The binder covers a patch of 6-carboxy-5,6,7,8-tetrahydropterin synthase where strands carrying nonpolar side chains are bordered by loops and a charged stretch of helix.

The target's sequence: MEIRLDGWRLNLTFAAAHFIADYSKCSRLHGHSYAVSIVIKGEPKKGIILDFVELKNKIRQIIEELDHKVIIPTKGEIKINMGENEIEVKHREKRFIFPKEDCAFIPTESSSAENLASYILQKFLESFVPPSNIEEVGIGVDEGYGQGAWAWRKIK

The starting design, a 64-residue minibinder: FEEEVLELAIKTWQVSKSKKMWKAWEKVYKEFSELAEKGKLTEKDKKEYLKMFEKLLRKAIANN

Co-folded model of the target and the binder:
């Protein structure tokens, strides 16, 4: 049995900017409205798999760290040089400078929807001790309406 | 390594609000970066840099 939280309908959304090194038009700085959906598979205990309010709150906490930020992947080809109050981000002939507070860093090769889904799933699982009735967790990340990626983790 | 050390270094950098904390961070980060670029970070180095950045993080939080 499963429960689903629809990111768009629940307004589990954030706005962020990024670029994907060496990937056509996506190599230019641009932004998306993102939505984060979650699926929990498991067996109900006393008629409930998990509390929906707790799930929403955990997702909102993760989203808040990404919202209104430039997302910088740290495991890829992008070079980062941290100054006192700013960061320089370089790749090939491109150079960007962002204020320190405007950046969110993710430990991924890219800021693609696939990498964001995997990252958000990892962050969710770091703050969530799954009860024994939980079997699997999935995180979906949409880049605007109608396209996105899902990452899954089996608990059992 | 290197990813855990880098993540903690970035987090420590982000929460540092004083020039004193930034200078302390910069010194540790320069040493880490040089070893990482040369591919000379051992597992012992990784553990030592994690400890160094954790201490800097605690100081940065406590001083804010």
């Amino acid at each position: 049995m499963e429960i689903r939280l629809d990111g768009w309908r629940l307004n589990l959304t954030f706005a962020a900017a990024h670029f994907i090194a060496d990937y056509s038009k996506c190599s230019r700085l641009h932004g998306h409205s993102y939505a984060v959906s979650i699926v929990i598979k498991g067996e109900p205990k006393k008629g409930i798999i998990l509390d929906f309010v707790e799930l929403k709150n955990k997702i909102r906490q993760i989203i808040e760290e990404l919202d209104h930020k430039v997302i910088i992947p740290t495991k890829g080809e992008i070079k980062i040089n941290m100054g006192e109050n700013e960061i320089e981000v370089k790749h090939r002939e491109k150079r960007f400078i962002f204020p320190k507070e405007d950046c969110a860093f993710i430990p991924t090769e890219s800021s693609s929807a696939e990498n964001l889904a995997s990252y958000i799933l990892q962050k969710f699982l770091e703050s969530f001790v799954p009860p024994s009735n939980i079997e699997e967790v999935g995180i979906g990340v949409d880049e605007g309406y109608g396209q996105g990626a899902w990452a899954w983790r089996k608990i059992k | 390594f290197e990813e855990e050390v880098l993540e903690l270094a970035i987090k420590t950098w982000q929460v540092s609000k004083s020039k004193k904390m930034w200078k302390a961070w910069e010194k540790v980060y320069k040493e880490f970066s040089e070893l990482a670029e040369k591919g000379k970070l051992t597992e012992k180095d990784k553990k030592e840099y994690l400890k160094m950045f954790e201490k800097l993080l605690r100081k940065a939080i406590a001083n804010n």

The binder's first helix runs from the target's T74, K75 and P107, across M82, I87 and F105, to K100. Its second helix meets the target's M82 and the G83–E84 loop. All structures here are computer models, and effects on binding are predicted from them rather than measured. Each variant is compared with the template, the best design so far, which at first is the starting design.

Should we worry that E7→Q with S16→V might wreck binding?

No, binding is predicted to improve, and this variant becomes the template. In the first helix, Q7 keeps the glutamate's contact with target P107 and adds a hydrogen bond to T74. Binder E3 trades its salt bridge with K75 for a hydrogen bond to T74 and contact with P107. In the loop, V16 bonds to target K100 through its backbone, as serine does. The neutral amide may suit this edge, though neither edit is tested alone.

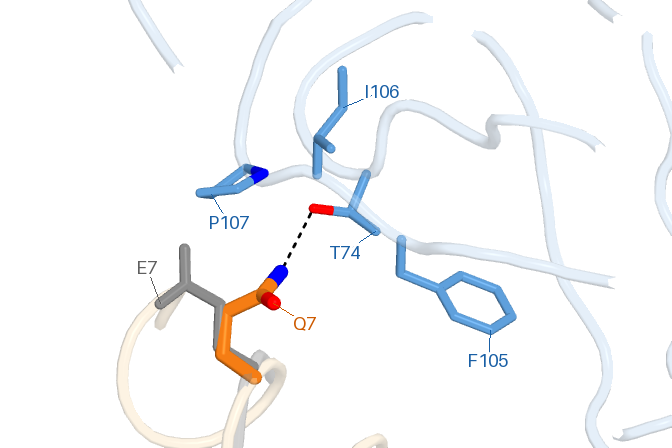
E7→Q, with the old side chain gray, the new one orange, and target T74, F105, I106 and P107 blue. Only one of the repeated predictions is pictured each time, with dashes for its possible hydrogen bonds; a bond that most other predictions lack is treated as absent in the text.

Is Q7→E with V16→N likely to harm binding?

Yes, the prediction is far worse, so the template stays. E7 forms a salt bridge with target K75 in place of the glutamine's contacts with T74 and P107, and N16 loses the backbone bond to K100. The binder shifts, and its W13 leaves target M82. The new charge pair apparently cannot repay these losses.

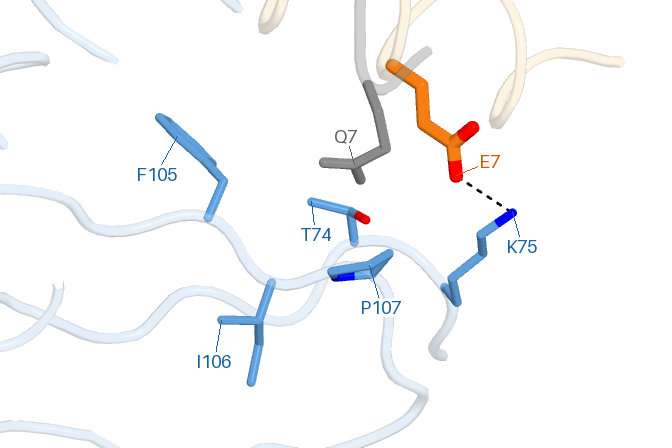
Q7→E beside target T74, K75, F105, I106 and P107.

Better, worse or a tie: how does V16→I with E34→D compare?

A predicted tie, and neither edit is kept. I16 preserves the bond to target K100, which uses the binder's backbone and so need not benefit from a larger side chain. Position 34, in the second helix, has no steady target contact with either acid.

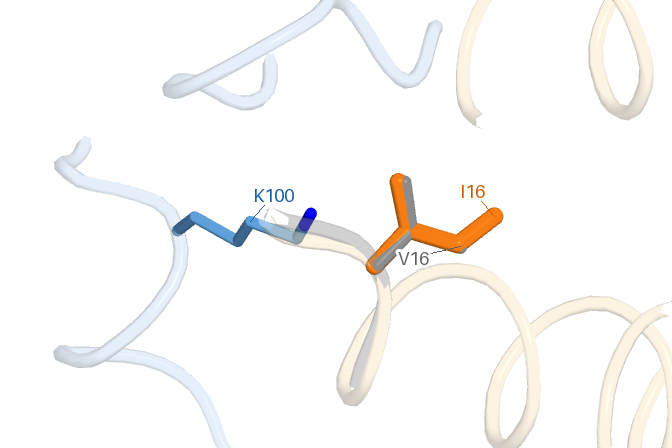
V16→I beside target K100.

Is there reason to fear that W13→N might spoil binding?

Yes, binding is predicted to worsen greatly, and W13 stays. From the first helix, the tryptophan lies against target M82, I87, K100 and F105. Asparagine keeps the hydrogen bonds to G83 and K100 but gives up all that packing, which suggests that the broad ring supplies much of this position's value.

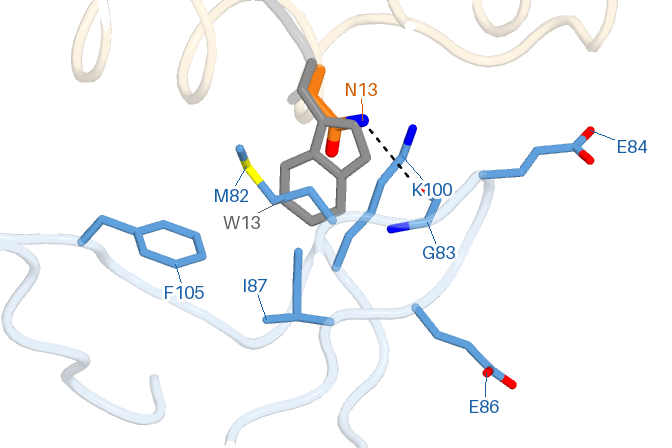
W13→N among target M82, G83, E84, E86, I87, K100 and F105.

Would W13→Q be likely to hurt binding?

Yes, modelled binding is far worse, and the edit is dropped. The longer amide reaches target M82 and K100 and adds a hydrogen bond to the backbone of E84, while binder Q14 gains bonds to the target's backbone too. Contact with I87 and F105 is lost, however, and extra polar bonds seem a poor substitute for covering them.

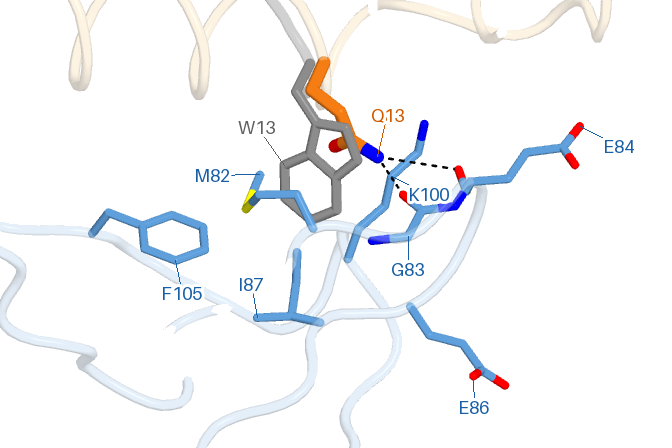
W13→Q among target M82, G83, E84, E86, I87, K100 and F105.

Which word fits the W22→Y variant: better, worse or tie?

Tie, by prediction, so the template keeps W22. In the second helix, either aromatic ring rests against target G83 and E84, and the hydrogen bond moves from the backbone of G83 to that of M82. In this setting the exchange looks even.

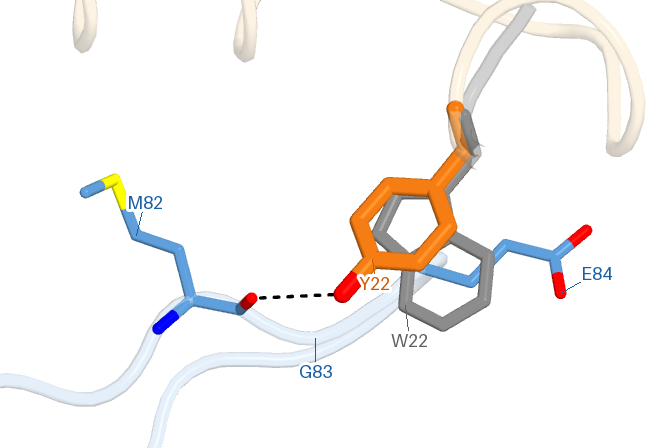
W22→Y beside target M82, G83 and E84.

Should W13→I with V16→W raise concern about binding?

Yes, the computed result is far worse, and both edits are discarded. The variant cannot be placed reliably on the target, so its contacts are unknown. Losing the ring that covers target I87 and F105 is a plausible cause, but the bulky new loop residue may also contribute.

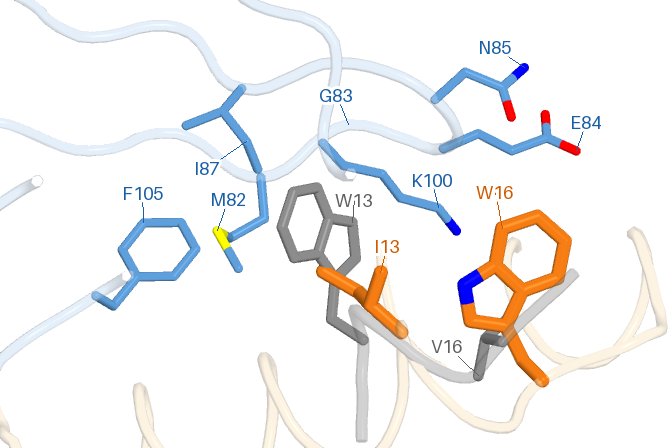
W13→I and V16→W with target M82, G83, E84, N85, I87, K100 and F105.

Is W25→F likely to be harmful to binding?

No, it is predicted to help, and it enters the template. The smaller ring in the second helix still meets target M82. Binder Y29 gains a hydrogen bond to the M82 backbone, and I10 and E3 settle against target I80 and T74, though Q14 and K19 lose packing. Phenylalanine may let the helices fit more closely around M82.

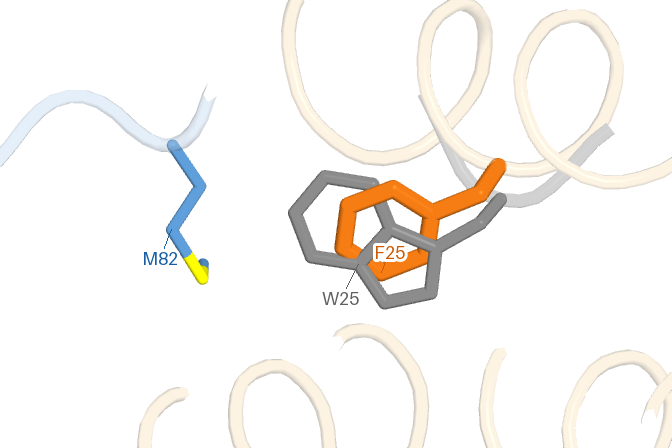
W25→F beside target M82.

Does S18→G come out better, worse or tied?

Worse, in the prediction, so serine stays. This loop serine has no steady target contact, and glycine only grazes target E84. Yet binder I10 loses contact with M82, and Y29 loses its hydrogen bond there. Glycine's flexibility may loosen the loop that positions the helices.

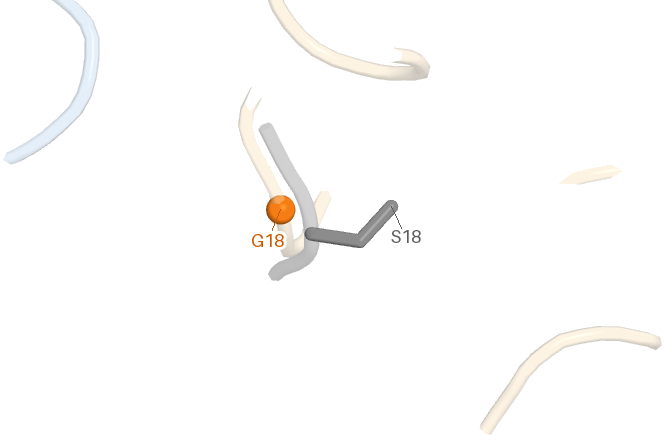
S18→G, with no target residue near enough to draw.

Need we worry that K40→E might ruin binding?

No, predicted binding is about the same, and the template is unchanged. Neither side chain at this loop position makes lasting contact with the target, which probably explains why reversing the charge matters so little.

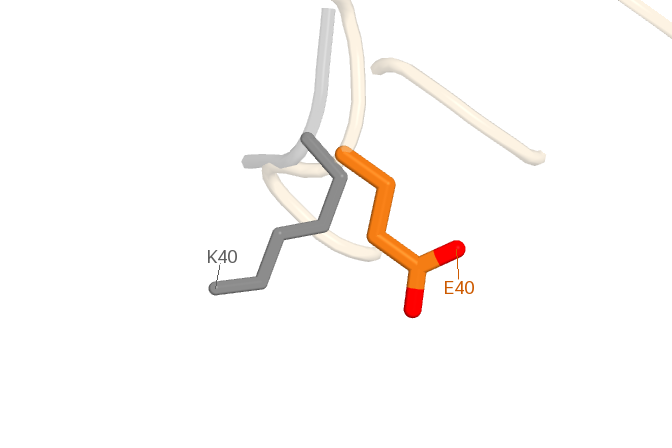
K40→E, with no target residue close enough to show.

Is F1→M with V15→L likely to damage binding?

No, the pair is predicted to be beneficial, and both edits are carried forward. Position 1 at the chain's start and position 15 in the first helix have no steady target contact before or after. The contacts do not explain the gain, and neither edit can be credited alone.

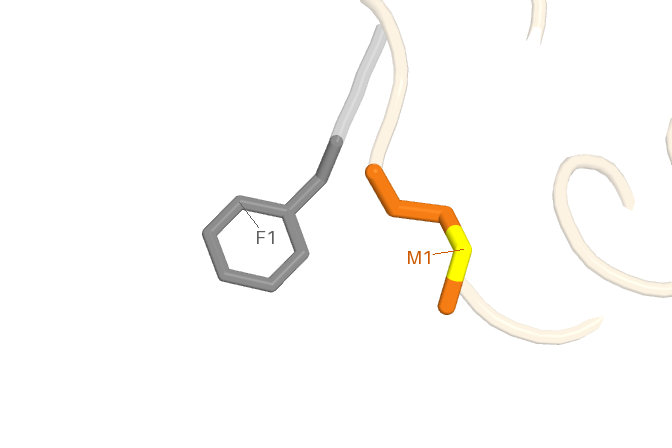
F1→M, with no target residue within drawing range.

How would you tag Q14→M with Y29→Q: better, worse or tie?

Worse, as modelled, and the template stands. In the first helix, Q14 only brushes target K100, C103 and F105, whereas methionine leans on K100. In the second, Q29 still touches target M82 but lacks the tyrosine's hydrogen bond to its backbone. That loss may outweigh the new contact, although the edits are not separated.

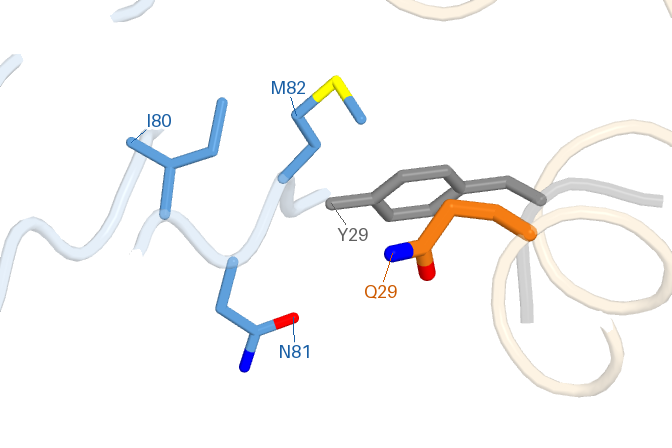
Y29→Q beside target I80, N81 and M82.

Is it fair to worry that I10→V with W13→Q might undermine binding?

Yes, binding is expected to be far weaker, and neither edit is kept. Valine, a carbon shorter than isoleucine, still reaches target M82 and F105 from the first helix but misses I80. Q13 again makes hydrogen bonds while losing I87 and F105. Since W13→Q alone does badly on an earlier template, valine's share is uncertain.

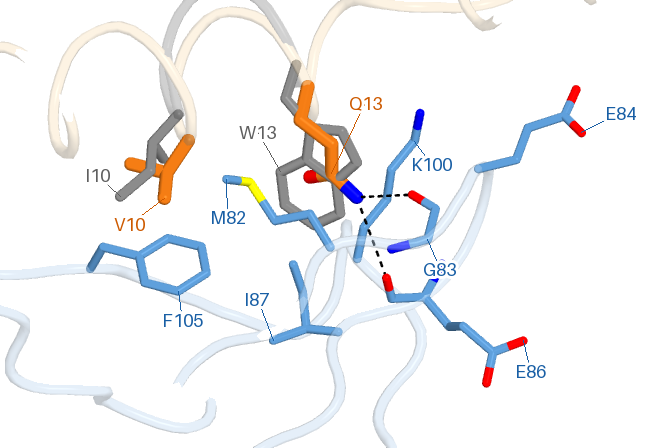
W13→Q and I10→V with target M82, G83, E84, E86, I87, K100 and F105.

Is binding likely to suffer from Q14→M with W22→N?

Yes, the predicted loss is large, so the template stays. M14 again rests against target K100, while the small N22 keeps contact with E84 but loses G83. Binder Y29 loses its bond to M82, and new polar links from binder E26 and E37 to target E84 and K79 do not rescue the variant. The target's loop may need a flat ring over its glycine, though M14 could share the blame.

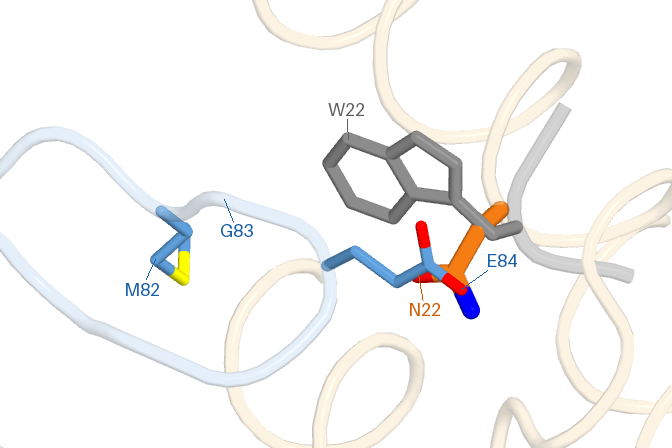
W22→N beside target M82, G83 and E84.

On the current template, is W22→Y better, worse or a tie?

Worse, according to the prediction, and W22 remains. Tyrosine keeps the contacts with target G83 and E84, touches M82 and bonds to its backbone, while binder Y29 loses its own bond there. The tyrosines may compete. The earlier template, where this edit ties, has no such Y29 bond to lose.

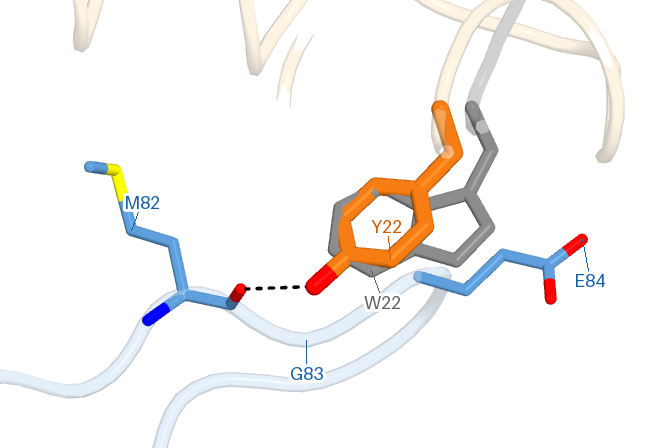
W22→Y with target M82, G83 and E84.

Should we be uneasy about what L6→K with F25→L does to binding?

Yes, computed binding is far worse, and both edits are dropped. In the first helix, L6 skims target T74 and I80, whereas lysine bonds to the T74 backbone. Nearby, binder E3 loses its bond to T74 and Q7 leaves P107. L25 also loses the ring's hold on target M82. Either disturbance could account for the result.

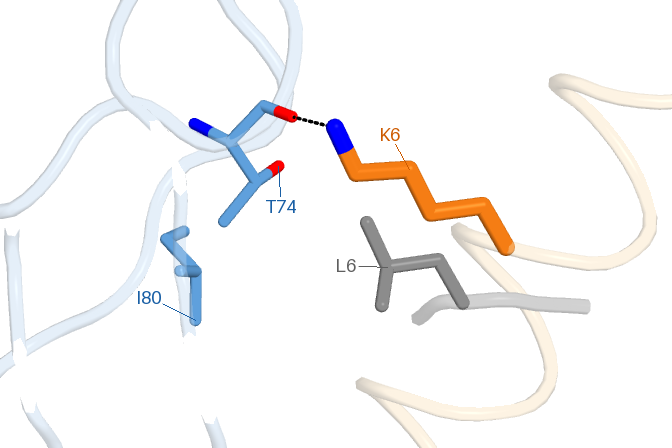
L6→K beside target T74 and I80.

Is I10→P with Y29→R likely to be bad for binding?

Yes, it is predicted to be far worse, and the template is retained. No dependable placement emerges to compare with the contacts I10 and Y29 make around target M82. Proline lacks the backbone hydrogen a helix needs, and arginine brings charge to a largely nonpolar spot, so either could be responsible.

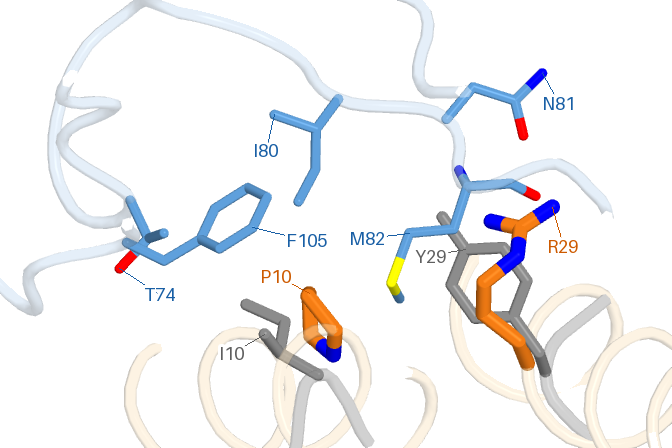
Y29→R and I10→P, laid onto the template's pose, with target T74, I80, N81, M82 and F105.

Would you call the I10→W variant better, worse or a tie?

Worse by a wide predicted margin, so I10 stays. Tryptophan keeps target I80 and M82 and adds T74 and I87, but loses F105. Binder E3 and Y29 also lose their hydrogen bonds to T74 and M82. The ring seems too bulky to fit without unsettling the rest of the interface.

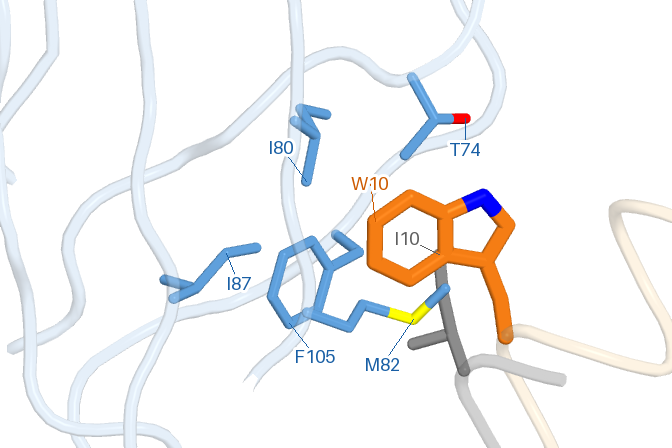
I10→W among target T74, I80, M82, I87 and F105.

The best design overall carries F1→M, E7→Q, V15→L, S16→V and W25→F. It is predicted to bind far better than the starting design, and its interface is modelled with confidence.

Its sequence: MEEEVLQLAIKTWQLVKSKKMWKAFEKVYKEFSELAEKGKLTEKDKKEYLKMFEKLLRKAIANN

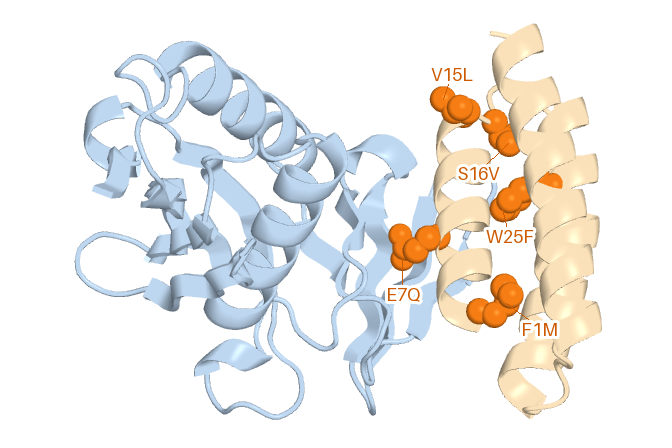
The final complex, with the target pale blue, the binder pale orange and side chains that differ from the start as orange spheres.

The predictions favor a binder that covers the target's nonpolar strand residues with closely fitted side chains. Binder W13 spans target M82, I87, K100 and F105 while bonding to the G83 backbone, and the medium-sized, branched I10 covers I80, M82 and F105. The second helix does best with aromatic rings: W22 over the target's G83–E84 loop, F25 against M82, and Y29 bonded to the M82 backbone.

At the edges, the favored contacts are largely polar. Binder E3 and a neutral Q7 hydrogen-bond to target T74, position 16 keeps its backbone bond to K100 with either valine or isoleucine, and binder K17 forms a salt bridge with target E101. Binder positions 34 and 40 tolerate the edits tried.

The predictions argue against amides at position 13, a bulky ring at 10, glycine at 18, and tyrosine at 22 once Y29 bonds to the target. Less certainly, because they come paired with other edits, they also disfavor proline at 10 and nonaromatic residues at 22, 25 and 29. In these models, added hydrogen bonds and salt bridges do not make up for lost coverage of the nonpolar patch.